# Designing an antibody against an MmcQ/YjbR family protein

The target is an MmcQ/YjbR family DNA-binding protein from the Terrabacteria group. The site considered here covers its N-terminal helix, nearby strands and loops, and a short stretch near its C-terminus.

Target sequence: MTTDEILNYCLSKTGAYIEFPFGDMPICVKVEKRLFAQMYPSKDDYKITLNCDMATGEIYRNLYPNIVVRGYHCPPIQQPYFNTVYLDGVIPDVELQKMIDHSYSTVVRKLPRKTQKELLEVPTK

Starting antibody Fv: VH: QVQLVQSGAEVKKPGSSVKVSCKASGGPLRYQIIHWVRQAPGQGLEWMGGIILLLDRIDYNQRFKGRVTITADESTSTAYMELSSLRSEDTAVYYCARALRGSVKYSGFAYWGQGTLVTVSS VL: DIVMTQTPLSLSVTPGQPASISCRSSQSLLDSDGKSRLHWYLQKPGQSPQLLIYFASNLASGVPDRFSGSGSGTDFTLKISRVEAEDVGVYYCMQSLEAPLTFGQGTKLEIK

Backbone model:
């Protein structure tokens, strides 16, 4: 997937939006003020950092060694809950999309229940 | 930190063209939607079009019937609106605007340029 | 095109009293994500428009909580619980559901 394709996929998620806290990169994709993707689009640093639950994150790291690695930008206790995916490696597009889906769902599940319903359901009368 | 700075006022003759610039700060232009809105003296607001670079998409208000051209230059973070075949009724303040956050869907315009007065008179 | 109709077009209010502005769309503004794509702006004299309310009911940053928005589908209301002198200007609703984006005619608010 290209950078634009990855970002279009992230933005297809309900309530998703982009912020630029450092100008050009990383490109931060959020829902309800919570970060679910950090995109590094440079040819010299081509990667995306995503949230995960600990078990799913470990499964992906084992399946794609040296391509999917633990997050390193946070304290060690938090690192198992993040994966960095090197995008110049061999990951099928469908698997990257599943990792993005998982990241979004992981972040949304931590929101207040009212907010989760507002994001995922059409409001009832 | 988000700021939209427009080019200065212009006086034009009927039949000519005007090109208004809008320099955007606060992130790469590619991930923003830049809208153009005009307001004739004593009148309401009228949307002219918007550019979505991420989708290679430009939406125009058909009321201008191909007289409006919206472009962008990512290297200078600048959007442009050109209105051709100017008429006296095109005398207006022209605004650029964008949403609070980057998106590919239209939303409310949280940031507005200062406006550019274009006067069309013989 | 979606037609946006505001009422009233002019409003004169005694300071401290409430005000209410109605906006009606020619078709539903409810999007597939459950949001009504209706927004409110205030244009103070000599200024660019400023966003007050987005997605029908969400208060924009820095806007006093005496402003509120309500409605869904085709009928929307902006309310000011207590009008102050700084609220003078023209109020516009706008739909962002589909191009061309369209505004209401505006409601001029004045102080008696």
């Amino acid at each position: 997937m290209t950078t634009d394709e990855i970002l279009n996929y992230c933005l297809s998620k309900t309530g998703a939006y982009i912020e630029f806290p450092f100008g050009d990169m990383p490109i931060c994709v959020k829902v309800e003020k919570r970060l679910f993707a950090q995109m590094y689009p440079s040819k010299d640093d081509y990667k995306i950092t995503l949230n995960c639950d600990m078990a799913t994150g470990e499964i992906y790291r084992n399946l794609y060694p040296n391509i999917v690695v633990r997050g390193y930008h946070c304290p060690p206790i938090q690192q198992p809950y993040f994966n960095t995916v090197y995008l110049d490696g061999v990951i099928p597009d469908v698997e990257l999309q599943k990792m993005i889906d998982h990241s979004y769902s992981t972040v949304v599940r931590k929101l207040p229940r009212k907010t989760q319903k507002e994001l995922l359901e059409v409001p009832t009368k | 930190q988000v700021q939209l700075v427009q080019s200065g006022a212009e006086v034009k003759k009927p039949g000519s063209s005007v090109k208004v610039s809008c320099k955007a700060s606060g992130g790469p232009l590619r991930y923003q939607i830049i809208h153009w809105v005009r307001q004739a003296p004593g009148q309401g607001l009228e949307w002219m079009g918007g550019i979505i670079l991420l989708l290679d998409r430009i939406d125009y208000n058909q009321r201008f019937k191909g007289r409006v051209t919206i472009t962008a230059d990512e290297s200078t973070s600048t959007a442009y609106m050109e209105l051709s075949s100017l008429r006296s009724e095109d005398t207006a303040v022209y605004y650029c605007a964008r949403a609070l956050r980057g998106s590919v869907k239209y939303s409310g315009f949280a940031y507005w340029g200062q406006g550019t007065l274009v006067t069309v008179s013989s | 095109d979606i037609v946006m109709t505001q009422t009233p077009l002019s409003l004169s209010v005694t300071p401290g009293q409430p005000a209410s502005i109605s906006c009606r769309s020619s078709q539903s503004l409810l999007d597939s994500d459950g949001k009504s794509r209706l927004h409110w702006y205030l244009q103070k004299p000599g200024q660019s428009p400023q966003l007050l309310i987005y997605f029908a009911s969400n208060l924009a940053s820095g806007v006093p909580d005496r402003f509120s928005g309500s409605g869904s589908g085709t009928d929307f209301t902006l309310k000011i619980s207590r009008v102050e002198a700084e609220d003078v200007g023209v109020y516009y609703c706008m739909q962002s559901l589909e191009a061309p984006l369209t505004f209401g005619q505006g409601t001029k608010l004045e102080i008696k």

Every structure and every verdict on binding here comes from computation, not from experiment. Binder residues carry the prefix H: for the heavy chain or L: for the light chain, and residues without a prefix belong to the target. Numbering runs sequentially along each chain instead of following an antibody scheme.

## Variant 1

Problem: What does H:P28T/H:Y31M, a pair of edits in CDR-H1, do to the starting design?

Solution: H:P28T/H:Y31M is predicted to impair binding, so the starting design stays. A rigid proline and an aromatic tyrosine give way to more flexible residues. Neither design can be placed reliably on the target, so contacts cannot explain the difference.

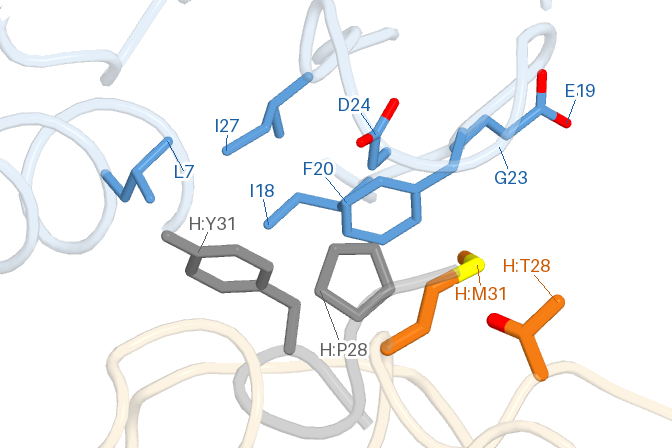
H:P28T/H:Y31M near target L7, I18, F20, D24 and I27, with old side chains in gray, new ones in orange and target residues in blue. Only one of the repeated predictions is pictured each time, with dashes for its possible hydrogen bonds; the description keeps to bonds found in a majority of the models.

## Variant 2

Problem: How does the starting design respond to H:R101H in CDR-H3?

Solution: H:R101H is predicted to improve binding and gives the best design so far. The antibody, previously without a well-defined position, now settles with H:H101 against target Y17 and E19, hydrogen-bonded to the latter. In this version of the loop, a compact polar ring may fit the target strand more readily than a long arginine.

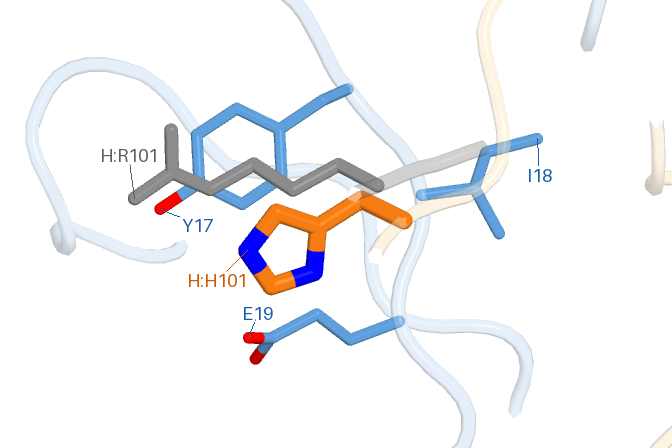
H:R101H beside target Y17, I18 and E19.

## Variant 3

Problem: With H:H101 in place, what follows from H:P28T/H:V104I, in CDR-H1 and CDR-H3?

Solution: H:P28T/H:V104I is predicted to leave binding about the same and is not kept. H:P28 rests against target F20 and D24, whereas threonine finds no lasting contact. Isoleucine at H:104 meets target L11 just as valine does. The proline contacts may matter little, although the edits could also offset each other.

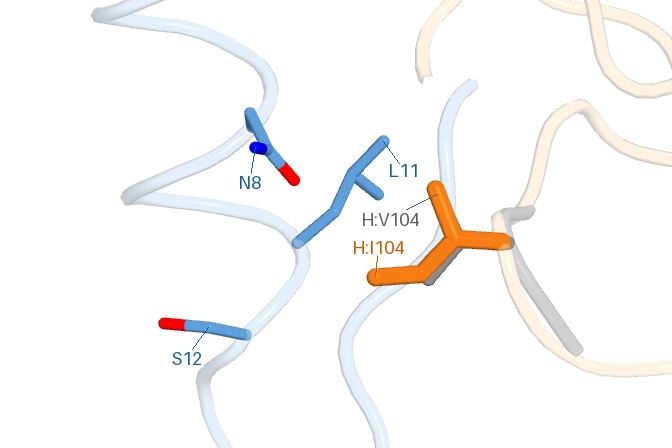
H:V104I beside target N8, L11 and S12.

## Variant 4

Problem: L:D33K reverses a charge in CDR-L1. What is the effect?

Solution: L:D33K is predicted to impair binding and is dropped. The aspartate only grazes target T14 and E118, yet with lysine the model no longer settles on a dependable complex. Such faint contacts do not explain the loss.

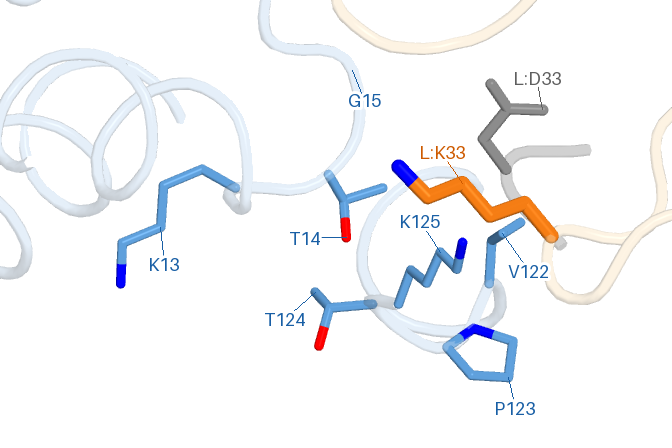
L:D33K with target K13, T14, G15 and K125.

## Variant 5

Problem: What happens when the CDR-H1 edit H:Y31M is made alone?

Solution: H:Y31M is predicted to impair binding severely, so tyrosine stays. H:Y31 lies against a hydrophobic patch formed by target L7, I18, F20 and I27, and with methionine the antibody's placement becomes uncertain. Since methionine is also hydrophobic, the patch probably favors the breadth and rigidity of the ring.

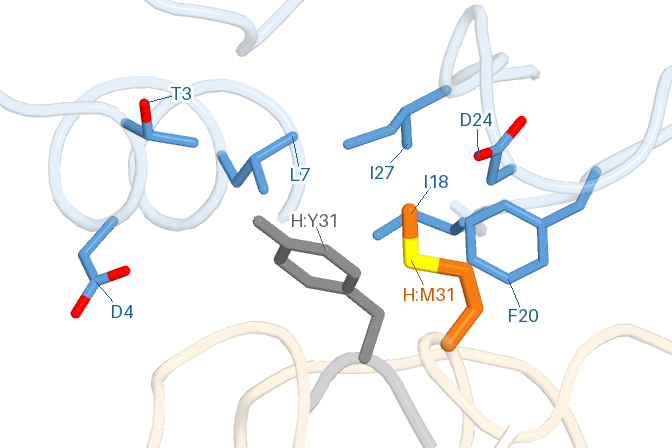
H:Y31M with target L7, I18, F20 and I27.

## Variant 6

Problem: L:D33N removes a CDR-L1 charge while keeping a similar shape. How does it fare?

Solution: L:D33N is predicted to impair binding and is set aside. The aspartate's glancing contact with target T14 and E118 again gives way to a poorly defined complex. Both a neutral and a positive replacement do worse, which suggests that the negative charge matters, though the contacts do not show why.

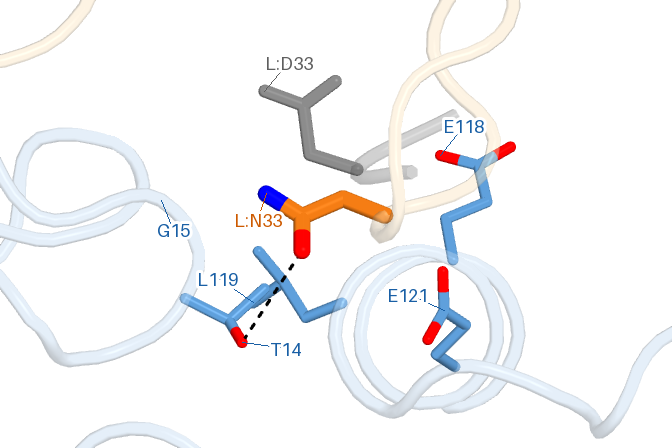
L:D33N with target T14, G15, E118 and L119.

## Variant 7

Problem: H:G102L adds a side chain within CDR-H3. What does that do?

Solution: H:G102L is predicted to improve binding greatly and joins H:R101H in the best design so far. Glycine offers only a backbone-to-backbone hydrogen bond with target I18. Leucine keeps that bond and nestles against target L11 and I18, probably burying nonpolar surface between helix and strand. Elsewhere, H:S103 gains contact with target Y17, while H:P28 loses touch with target D24.

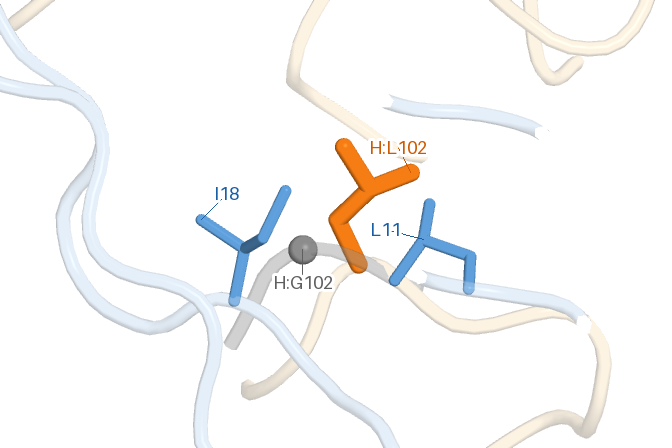
H:G102L beside target L11 and I18.

## Variant 8

Problem: What comes of H:Y31I/H:R98Q, which alters CDR-H1 and the base of CDR-H3?

Solution: H:Y31I/H:R98Q is predicted to impair binding, and neither edit is kept. H:Y31 now contacts target L7 and I27, but isoleucine reaches only I27. Glutamine gives up the light touch of H:R98 on target F20, and H:V104 comes away from target L11. Thinner coverage of the helix is a plausible cause, though the edits' separate shares are unknown.

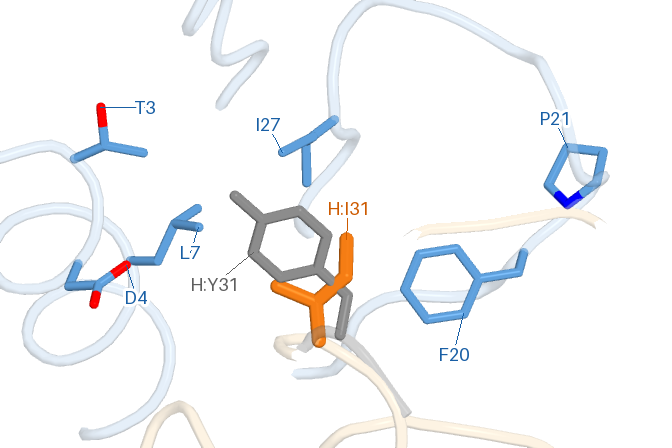
H:Y31I with target L7, F20 and I27.

## Variant 9

Problem: How does H:L102R in CDR-H3 compare with the best design so far?

Solution: H:L102R is predicted to impair binding sharply, so leucine remains. Leucine sits against target L11 and I18 and hydrogen-bonds to the I18 backbone, while the arginine variant has no reliable docked arrangement. A long, charged side chain is probably costly to bury among these nonpolar residues.

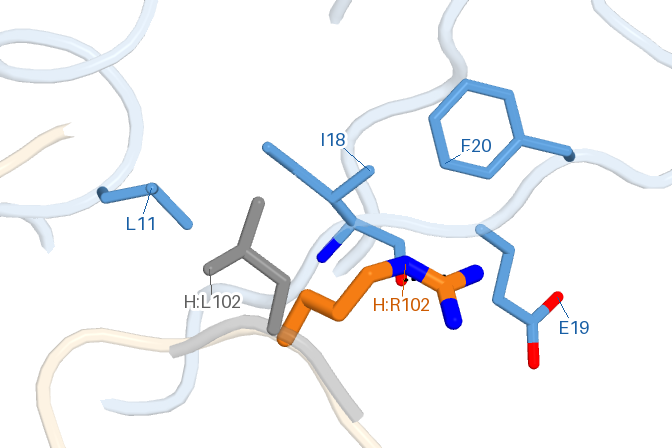
H:L102R with target L11, I18, E19 and F20.

## Variant 10

Problem: H:H101R/L:S36T restores the original CDR-H3 arginine and adds a methyl group in CDR-L1. What is the result?

Solution: H:H101R/L:S36T is predicted to improve binding, and both edits enter the best design so far. Arginine still lies against target Y17 but lacks histidine's packing and hydrogen bond with target E19. Neither serine nor threonine at L:36 holds a steady target contact, so the contacts do not explain the gain. The preference at H:101 may have shifted with leucine next door, or L:T36 may act indirectly.

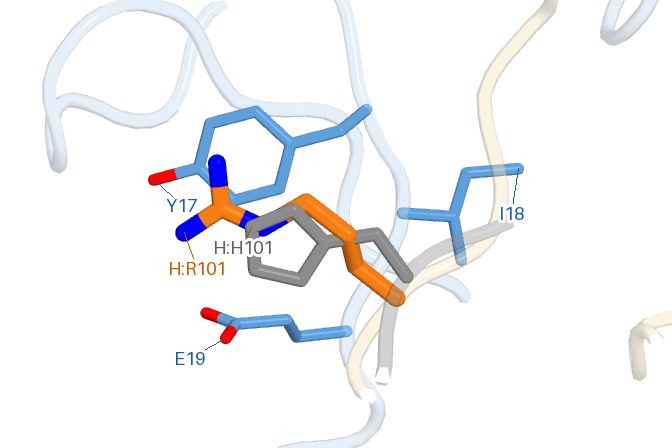
H:H101R beside target Y17, I18 and E19.

## Variant 11

Problem: H:V104M lengthens a nonpolar CDR-H3 side chain. How does binding respond?

Solution: H:V104M is predicted to make little difference to binding, and valine is retained. Methionine keeps the contact with target L11 and extends to S12, while H:R98 picks up contact with target F22. Touching more of the target does not necessarily make a better design.

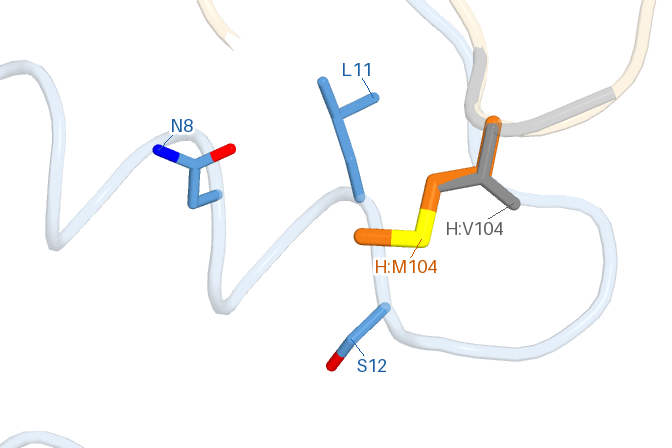
H:V104M beside target N8, L11 and S12.

## Variant 12

Problem: What is the effect of H:S103V/L:K35Y, in CDR-H3 and CDR-L1?

Solution: H:S103V/L:K35Y is predicted to impair binding heavily and is discarded. Beforehand, H:S103 sits against target Y17 and L:K35 forms a salt bridge with target E32. Afterwards, the complex cannot be modelled with confidence. Tyrosine cannot supply lysine's charge, and branched valine may crowd the loop, so either edit or both could be responsible.

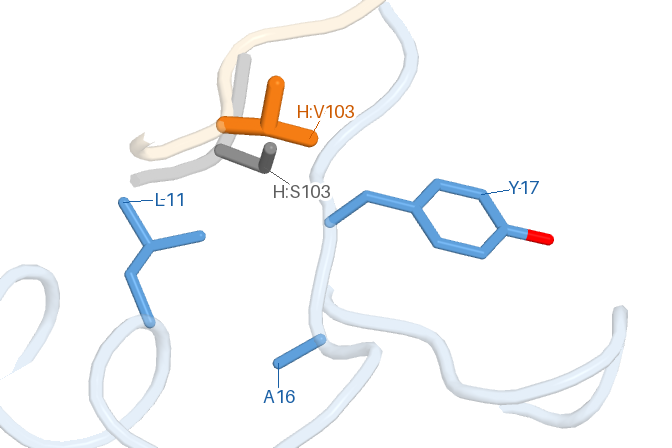
H:S103V with target L11, A16 and Y17.

## Variant 13

Problem: H:R30Y/H:V104S puts a ring in CDR-H1 and a small polar group in CDR-H3. How does it fare?

Solution: H:R30Y/H:V104S is predicted to impair binding by a wide margin and is not adopted. The salt bridge from H:R30 to target D4 becomes a tyrosine hydrogen bond with some packing. Serine only brushes target L11, where valine fits against it. H:L55 gains contact with target N8, but the lost charge pair, the reduced nonpolar packing or both appear to outweigh that.

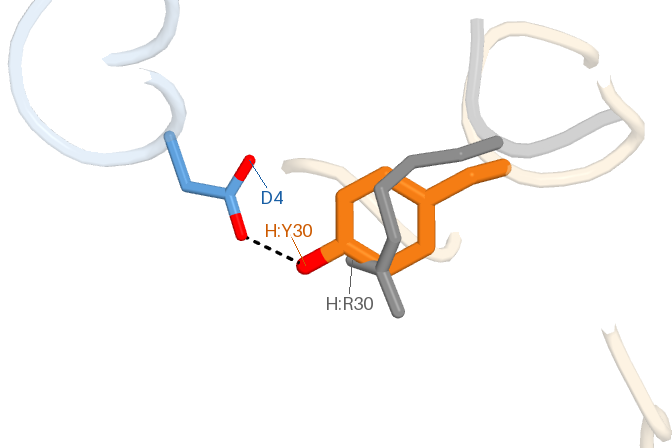
H:R30Y beside target D4.

## Variant 14

Problem: What does the CDR-H1 edit H:P28T do on its own?

Solution: H:P28T is predicted to leave binding essentially unchanged, so proline stays. In the best design so far, H:P28 has no persistent contact with the target, and threonine makes none either. The position seems peripheral to this interface.

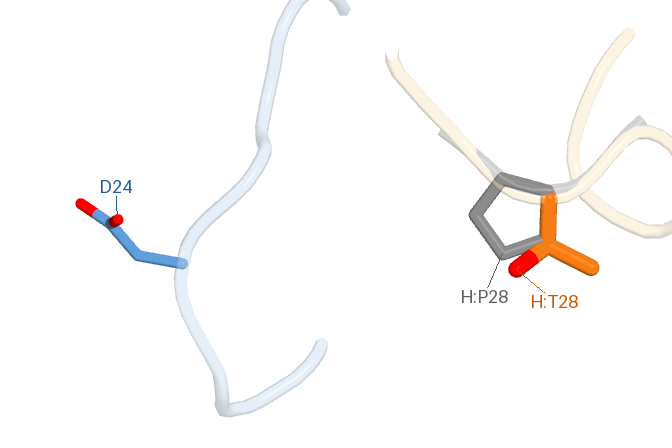
H:P28T with target D24.

## Variant 15

Problem: H:L102I swaps a CDR-H3 leucine for its isomer. What follows?

Solution: H:L102I is predicted to impair binding, and leucine is kept. Isoleucine preserves the backbone hydrogen bond and packing with target I18 but loses target L11, while H:L55 gains contact with target N8. Branching closer to the backbone probably keeps it from spanning helix and strand as leucine does.

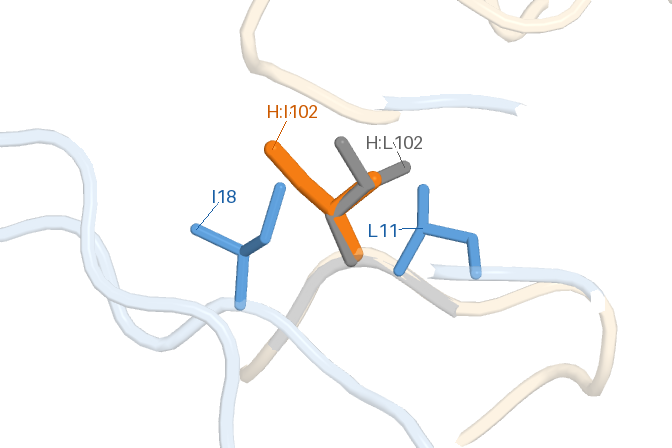
H:L102I beside target L11 and I18.

## The best design overall

The best design is variant 10, which differs from the start by H:G102L/L:S36T, since H:101 has returned to arginine. It is predicted to bind far better than the start, and its interface is modelled with confidence.

Final sequence: VH: QVQLVQSGAEVKKPGSSVKVSCKASGGPLRYQIIHWVRQAPGQGLEWMGGIILLLDRIDYNQRFKGRVTITADESTSTAYMELSSLRSEDTAVYYCARALRLSVKYSGFAYWGQGTLVTVSS VL: DIVMTQTPLSLSVTPGQPASISCRSSQSLLDSDGKTRLHWYLQKPGQSPQLLIYFASNLASGVPDRFSGSGSGTDFTLKISRVEAEDVGVYYCMQSLEAPLTFGQGTKLEIK

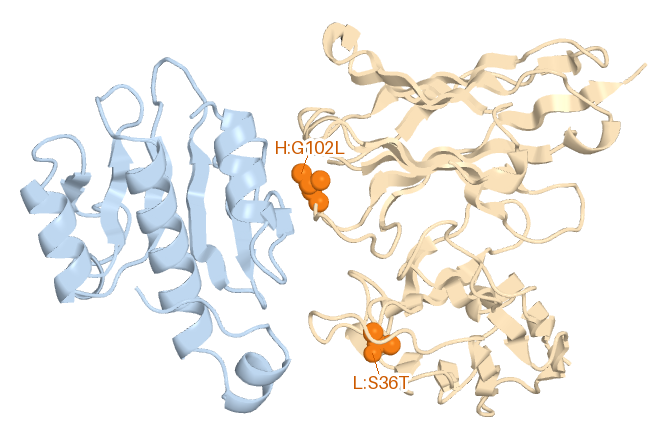
The whole final complex, with the target in pale blue, the binder in pale orange and the side chains changed by H:G102L/L:S36T as orange spheres.

## What this target wants from a binder

The predictions favor a hydrophobic center built from CDR-H3 and CDR-H1. Leucine at H:102 covers target L11 and I18 while its backbone bonds to I18, and it outperforms glycine, isoleucine and arginine. Tyrosine is favored at H:31, against target L7 and I27. At H:104, valine and methionine serve about equally against target L11, suggesting that a nonpolar side chain has some freedom of size there. H:R101 and H:S103 lie on target Y17, and histidine also fits at H:101.

Polar contacts surround this center in the model. H:R30 pairs with target D4 and L:K35 with target E32, while H:L54 rests on D4 and makes a backbone hydrogen bond to target N8. The predictions also favor aspartate at L:33, despite its slight contact.

They argue against charge or lost reach at H:102, and against removing the ring at H:31. Giving up either salt bridge, placing valine at H:103 or placing serine at H:104 also looks risky, although that evidence comes only from paired edits.